Nanobody mutants against a translation initiation factor

A leucine at the end of a helix offers an exposed hydrophobic side chain on the target, a translation initiation factor from an unclassified Chamaesiphon. The starting nanobody meets it with its CDR2 and CDR3 loops. All structures and binding effects here come from computation, not measurement.

Target, possibly one domain of the protein: MYKDKSFHTLKQMNKIAYREFGDEEPDTDETAELPPNQHKLKIEASRKGKGGKTVTIISGFQVSPETLSSLTKALKNQCGSGGAMKDNTIEIQGDHRQKLLEIVTKLGYKAKLSGG

Starting binder: DVQLVESGGGLVQPGGSLRLSCAASGFTFGDYTLGWFRQAPGKEREFIGAIKLIINYAYYADSEQGRFTISRDNSKNTLYLQMNSLRPEDTAVYYCAKGKEPLELPRRPSEFDYWGQGTLVTVSS

Co-folded model of the target and the binder:
């Protein structure tokens, strides 16, 4: 993989969706960050929380870990709830499906409620 | 106190380039949208583009033709507007602005609560 920080120029970011040589290895096959409107997020409720309590799960992000972390912090604050991120998903304690749909849509993401 | 201070304006010939800066203070830089507007004489303020810093996403007015690029330097709390292929109709006062709401993508002037003083860009032979 031949990505490095010198490839953060505007032109190189536009070309990041592909790659090339390979005498290495690829952690480096990171998903390129998609613009928000090219996402297809899914928002669902699950009873896997402590004691069978509901958590709301948002999946389908294609963003850097740094962006996911910033977004998780903002969503926790907005919901007044605990939460965590893992594997391009965000979990928020409680059933916040409709609120989170509204928030991520205002940020420009495409999203839908699962099972609803 | 929220302060936004633009700099980098001046006189430039058609076809030239200019980079504007906006030094921001008085709020957590990464929590809000910062945007660029311009106002030509006799016209309303026109949205150019903005960056939603929480999600690292820059977006532009629908009329934008790819000549302007927004970037930032978090270590200096500074927003930039790179303007290329400048034309006489780009002559305006350019403003930096801070969005009111952290989790929205503002575009209209009423969605921004703090404004810089502006920096004049004149494109003329």
């Amino acid at each position: 993989m031949y990505k490095d920080k010198s490839f953060h120029t505007l032109k190189q970011m536009n070309k990041i969706a592909y790659r090339e040589f390979g005498d290495e290895e690829p952690d480096t096959d990171e998903t390129a960050e998609l613009p928000p409107n090219q996402h297809k997020l899914k928002i669902e409720a699950s009873r896997k929380g402590k004691g069978g309590k509901t958590v709301t799960i948002i999946s389908g992000f294609q963003v850097s870990p740094e962006t996911l972390s910033s977004l998780t912090k903002a969503l926790k604050n907005q919901c007044g709830s605990g939460g965590a991120m893992k594997d391009n998903t965000i979990e928020i304690q409680g059933d916040h499906r409709q609120k989170l749909l509204e928030i991520v849509t205002k940020l420009g993401y495409k999203a839908k409620l699962s099972g609803g | 106190d929220v302060q936004l201070v633009e700099s980098g304006g001046g006189l430039v010939q058609p076809g030239g380039s200019l980079r504007l800066s906006c030094a921001a203070s008085g709020f957590t830089f990464g929590d809000y949208t910062l945007g660029w507007f311009r106002q030509a004489p006799g016209k309303e303020r026109e949205f150019i583009g903005a960056i939603k810093l929480i999600i690292n996403y820059a977006y532009y007015a629908d009329s934008e033709q790819g000549r302007f690029t927004i970037s930032r330097d978090n270590s200096k709390n500074t927003l930039y507007l790179q303007m290329n292929s400048l034309r006489p109709e780009d002559t305006a006062v350019y403003y930096c602005a801070k969005g009111k709401e952290p989790l929205e993508l503002p575009r209209r002037p009423s969605e921004f609560d703090y404004w810089g003083q502006g920096t004049l860009v004149t494109v003329s032979s």

Numbering is sequential along each chain, not by an antibody scheme, making that leucine target Leu107. Each mutant is made from and compared with the reference, the best design so far.

Binder Ile55, in CDR2, rests against target Thr67, Leu71 and Tyr109. What does Ile55Phe do?

Prediction: The mutant is expected to be a far weaker binder, so Ile55 stays. No reliable pose emerges to show new contacts, but the ring may fit poorly where a branched aliphatic chain sits.

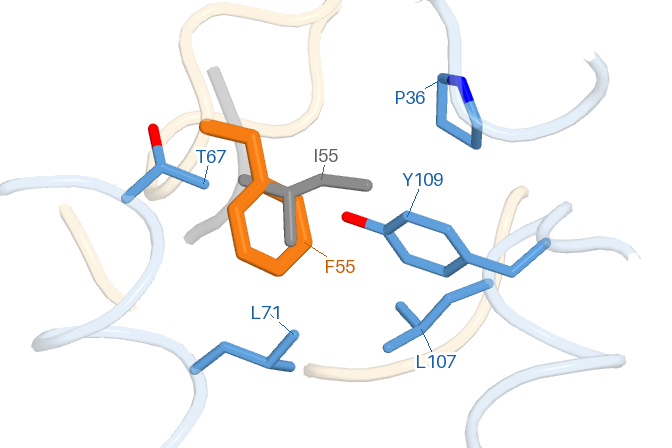
Ile55Phe laid onto the reference pose, with the old side chain gray, the new one orange, and target Pro36, Thr67, Leu71, Leu107 and Tyr109 blue. Throughout, dashed lines are the polar contacts of just the one model drawn; some don't hold up in repeat predictions, and the text doesn't count them.

How does Ile55His, a smaller and more polar ring, fare beside the same target residues?

Prediction: It ranks far lower and is dropped. The pose is again uncertain, but both results suggest that this hydrophobic spot disfavors flat rings, whatever their polarity.

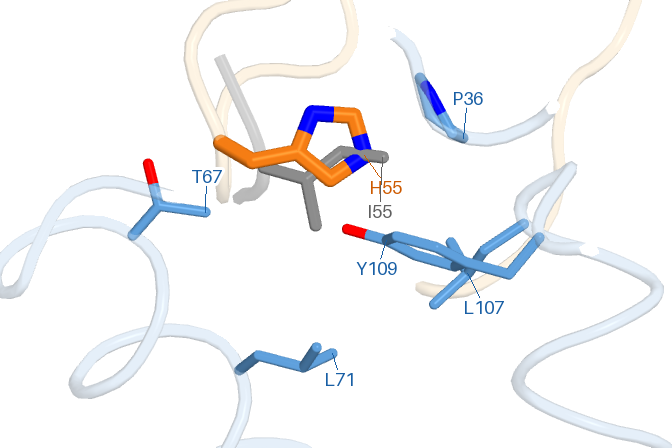
Ile55His laid onto the reference pose, near target Thr67, Leu71 and Tyr109.

Binder Leu103, in CDR3, contacts target Gln78, Ile103 and Leu107. What follows from Leu103Phe?

Prediction: Predicted binding is stronger, and Phe103 joins the reference. The ring keeps those contacts and adds target Ala74, probably filling the space between the helices more fully. As the pose shifts, binder Ile54 trades packing against target Ser70 for a backbone hydrogen bond to it and reaches Leu71, while binder Ile55 exchanges target Thr67 for Leu107.

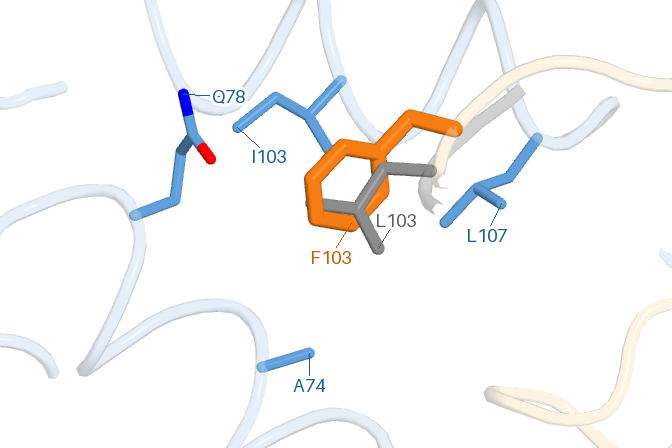
Leu103Phe among target Ala74, Gln78, Ile103 and Leu107.

The binder's Arg107, in CDR3, has no lasting contact with the target. Does reversing its charge with Arg107Glu matter?

Prediction: The mutant ranks lower, so arginine remains. The pose moves, but glutamate finds no steady partner either, and the contacts do not explain the loss.

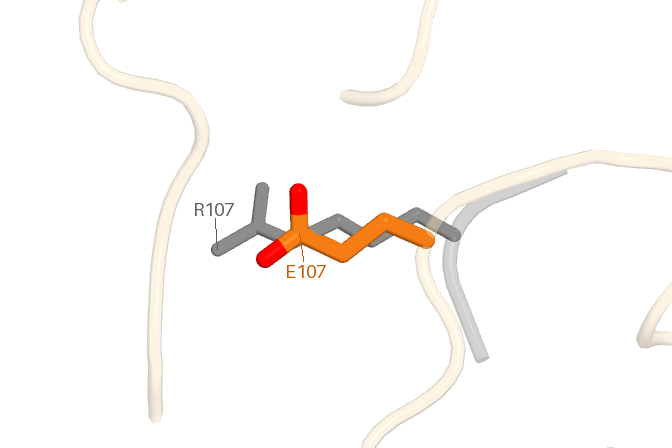
Arg107Glu, with no target residue close enough to draw.

Binder Pro102, in CDR3, only grazes target Leu107. What is the effect of Pro102Arg?

Prediction: This is a better predicted binder, and Arg102 is carried forward. It forms a hydrogen bond to target Gln78, suggesting that its long side chain reaches a polar partner that proline cannot engage.

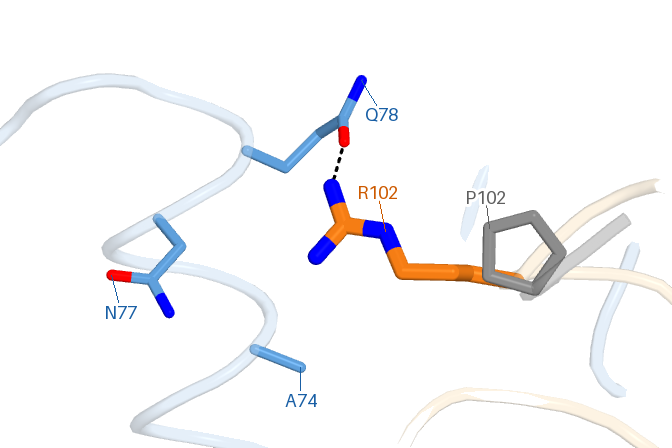
Pro102Arg beside target Ala74, Asn77 and Gln78.

Binder Leu105, in CDR3, lies against target Leu107, and its backbone hydrogen-bonds to that of target Lys106. How does Leu105Phe compare?

Prediction: It ranks far lower, and Leu105 is kept. The ring still meets target Leu107, but the pose shifts and the backbone bond disappears. Binder Phe103 gains target Lys106 while binder Ile55 loses target Leu71. Leucine's shape probably helps both loops seat together.

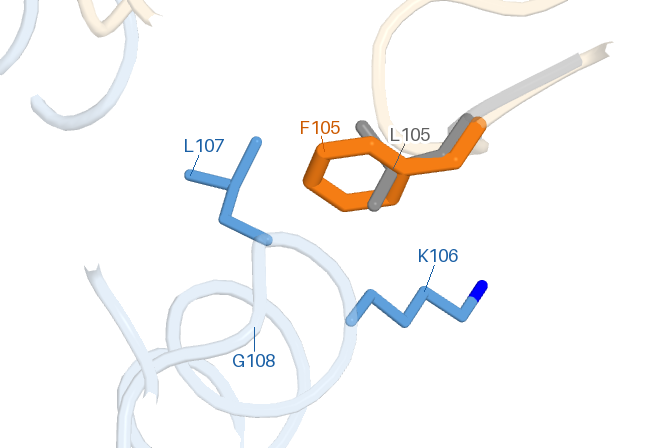
Leu105Phe near target Lys106, Leu107 and Gly108, with the reference laid onto the new pose.

Binder Ile54, in CDR2, touches target Leu71 and Ala74 and makes a backbone hydrogen bond to Ser70. What happens with Ile54Val?

Prediction: Predicted binding is weaker, so Ile54 stays. The hydrogen bond survives but the packing is lost, presumably because valine, one carbon smaller, falls short of the helix surface.

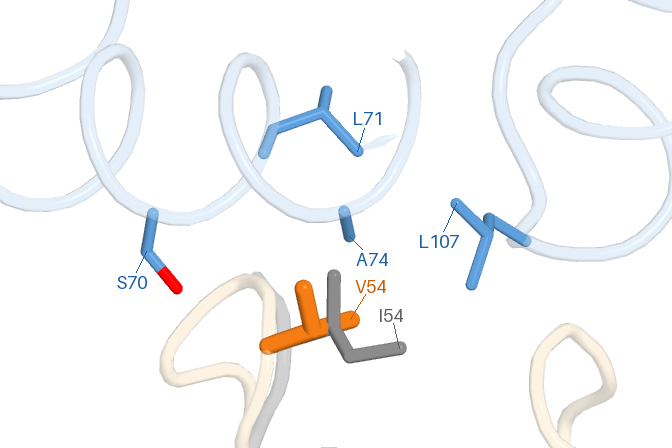
Ile54Val near target Ser70, Leu71 and Ala74, with the reference laid onto the new pose.

Binder Arg102 hydrogen-bonds to target Gln78. What does Arg102Lys, with the same charge, do?

Prediction: The two rank about equally, and the reference keeps arginine. Lysine loses the bond and merely brushes target Leu107, so that bond alone is unlikely to explain the earlier gain. Positive charge or the removal of proline's backbone constraint may matter more.

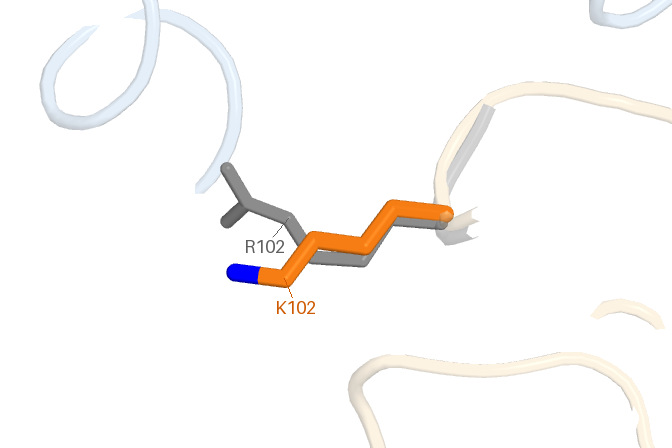
Arg102Lys, with the reference laid onto the new pose and no target residue close enough to draw.

Binder Lys52, in CDR2, leans on target Leu107. Where does Lys52Asn rank?

Prediction: It ranks higher and becomes the reference. The pose adjusts, and asparagine hardly reaches target Leu107, so no added contact explains the gain. Removing a long, charged side chain from beside a hydrophobic patch may help.

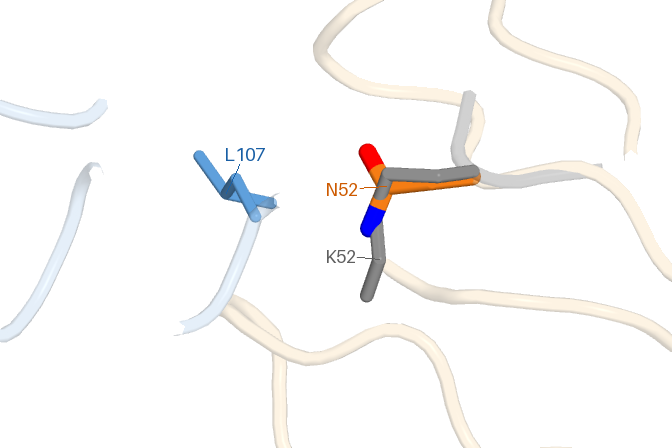
Lys52Asn beside target Leu107, with the reference laid onto the new pose.

Binder Tyr57, in CDR2, sits against Pro35 and Pro36 in a target loop. What comes of removing its hydroxyl with Tyr57Phe?

Prediction: Predicted binding is about the same, and tyrosine stays. Phenylalanine meets the same prolines despite a shift in pose, which suggests that the ring supplies the contact and the hydroxyl adds little.

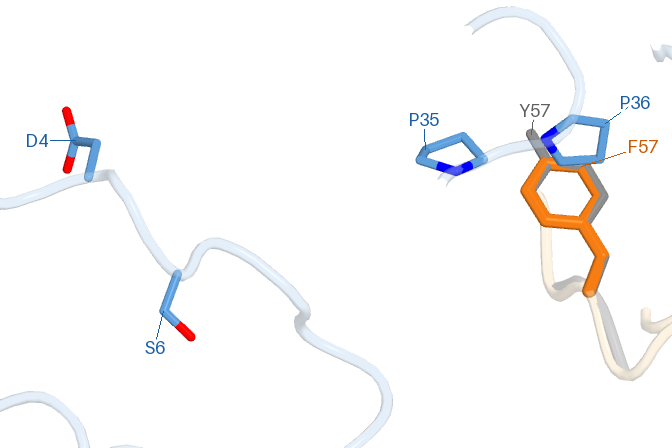
Tyr57Phe with target Asp4, Ser6, Pro35 and Pro36.

Binder Glu104, in CDR3, forms a salt bridge with target Lys106 in the starting design but now only skims Lys106 and Leu107. What does Glu104Asn change?

Prediction: The mutant ranks about level and is not adopted. In a shifted pose, asparagine rests on target Lys106 and binder Glu101 forms a salt bridge with that lysine, perhaps compensating for the missing acid.

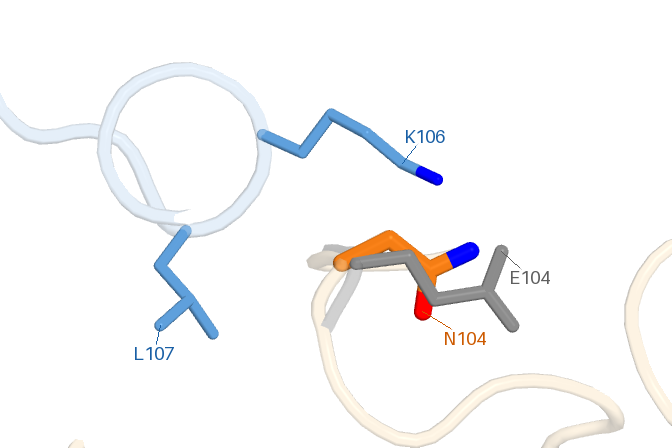
Glu104Asn beside target Lys106 and Leu107.

Binder Ile54 still contacts target Leu71 and Ala74, its backbone bonded to Ser70. How does the larger side chain of Ile54Phe fare?

Prediction: The mutant is a far poorer predicted binder and is set aside. The ring lies against target Ser70, Leu71 and Ala74, but the pose changes, the backbone bond breaks, and binder Arg102 loses its hydrogen bonds to target Asn77 and Gln78. The extra bulk probably pushes the binder out of register.

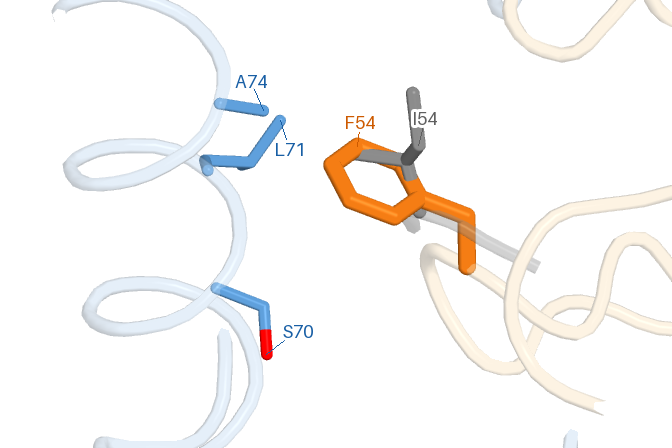
Ile54Phe with target Ser70, Leu71 and Ala74.

Given binder Glu104's faint contact with target Lys106 and Leu107, what does the hydrophobic mutation Glu104Leu do?

Prediction: Expected binding hardly changes, so Glu104 remains. The pose shifts, leucine meets target Lys106, and binder Glu101 again pairs with that lysine. Position 104 seems to accept quite different chemistries.

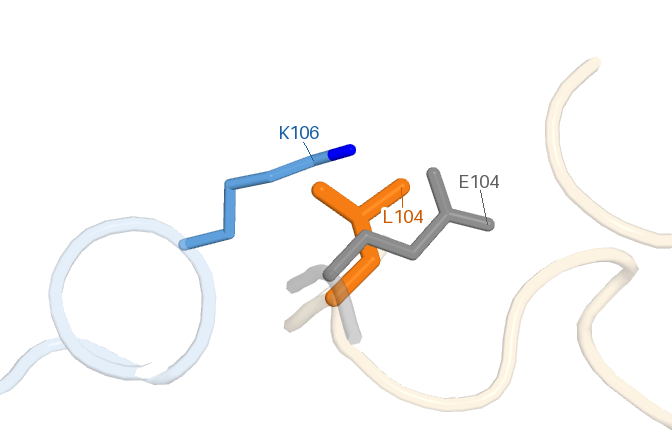
Glu104Leu beside target Lys106.

Binder Ala58, in CDR2, has only a glancing contact with target Ser6. What results from Ala58His?

Prediction: The mutant roughly ties with the reference, which keeps alanine. The pose moves, but histidine makes no steady target contact, probably because this position lies at the rim of the interface.

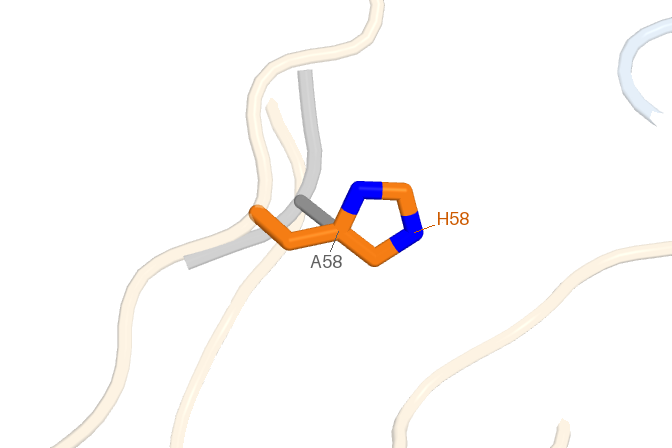
Ala58His, with no target residue close enough to draw.

What if Ala58Tyr replaces the same alanine near target Ser6?

Prediction: Predicted binding is again similar, and Ala58 stays. Tyrosine also finds no lasting partner as the pose shifts, consistent with a side chain left in solvent.

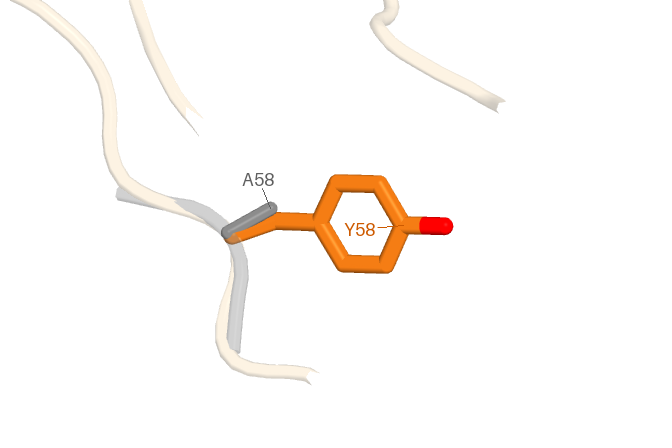
Ala58Tyr, with no target residue near enough to show.

Binder Leu105 still rests on target Leu107. How does Leu105Asp compare?

Prediction: It comes out far behind in the prediction, so leucine is retained. The pose shifts and aspartate scarcely meets target Leu107. A short, charged side chain probably covers that leucine poorly and is costly to take out of water.

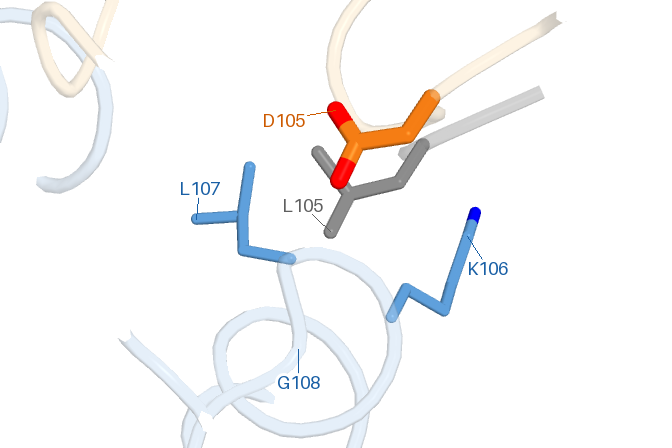
Leu105Asp near target Lys106, Leu107 and Gly108.

The best design overall carries Lys52Asn, Pro102Arg and Leu103Phe. It is expected to be a far stronger binder than the start, and its interface is modelled with confidence.

Final binder: DVQLVESGGGLVQPGGSLRLSCAASGFTFGDYTLGWFRQAPGKEREFIGAINLIINYAYYADSEQGRFTISRDNSKNTLYLQMNSLRPEDTAVYYCAKGKERFELPRRPSEFDYWGQGTLVTVSS

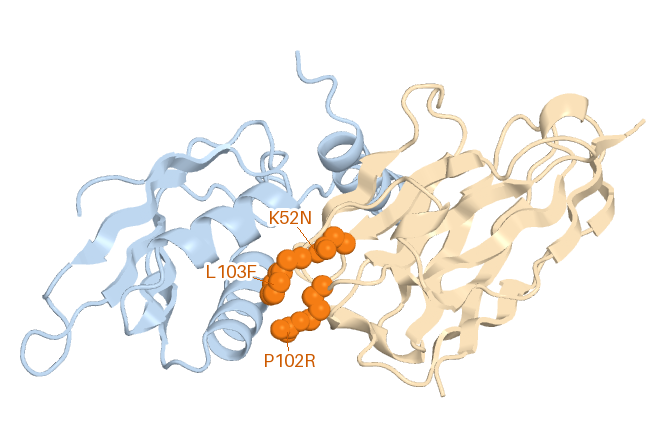
The final complex, with the target pale blue, the binder pale orange and the side chains that differ from the start as orange spheres.

Against this target, the predictions favor closely fitted hydrophobic side chains on the helical surface around Leu107. In the binder's CDR2, that means Ile54 against target Leu71 and Ala74, with its backbone bonded to Ser70, and Ile55 against target Leu71, Leu107 and Tyr109. In CDR3, it means Phe103 spanning target Ala74, Gln78, Ile103 and Leu107, and Leu105 covering target Leu107.

Around this core, the predictions favor asparagine over lysine at binder position 52, and arginine or lysine over proline at 102, where arginine reaches target Asn77 and Gln78. Either tyrosine or phenylalanine at 57 suits the target's prolines, and binder positions 58 and 104 tolerate the mutations tried. The changes to avoid are rings at binder positions 54, 55 and 105, the shorter valine at 54, aspartate at 105, and charge reversal at binder Arg107.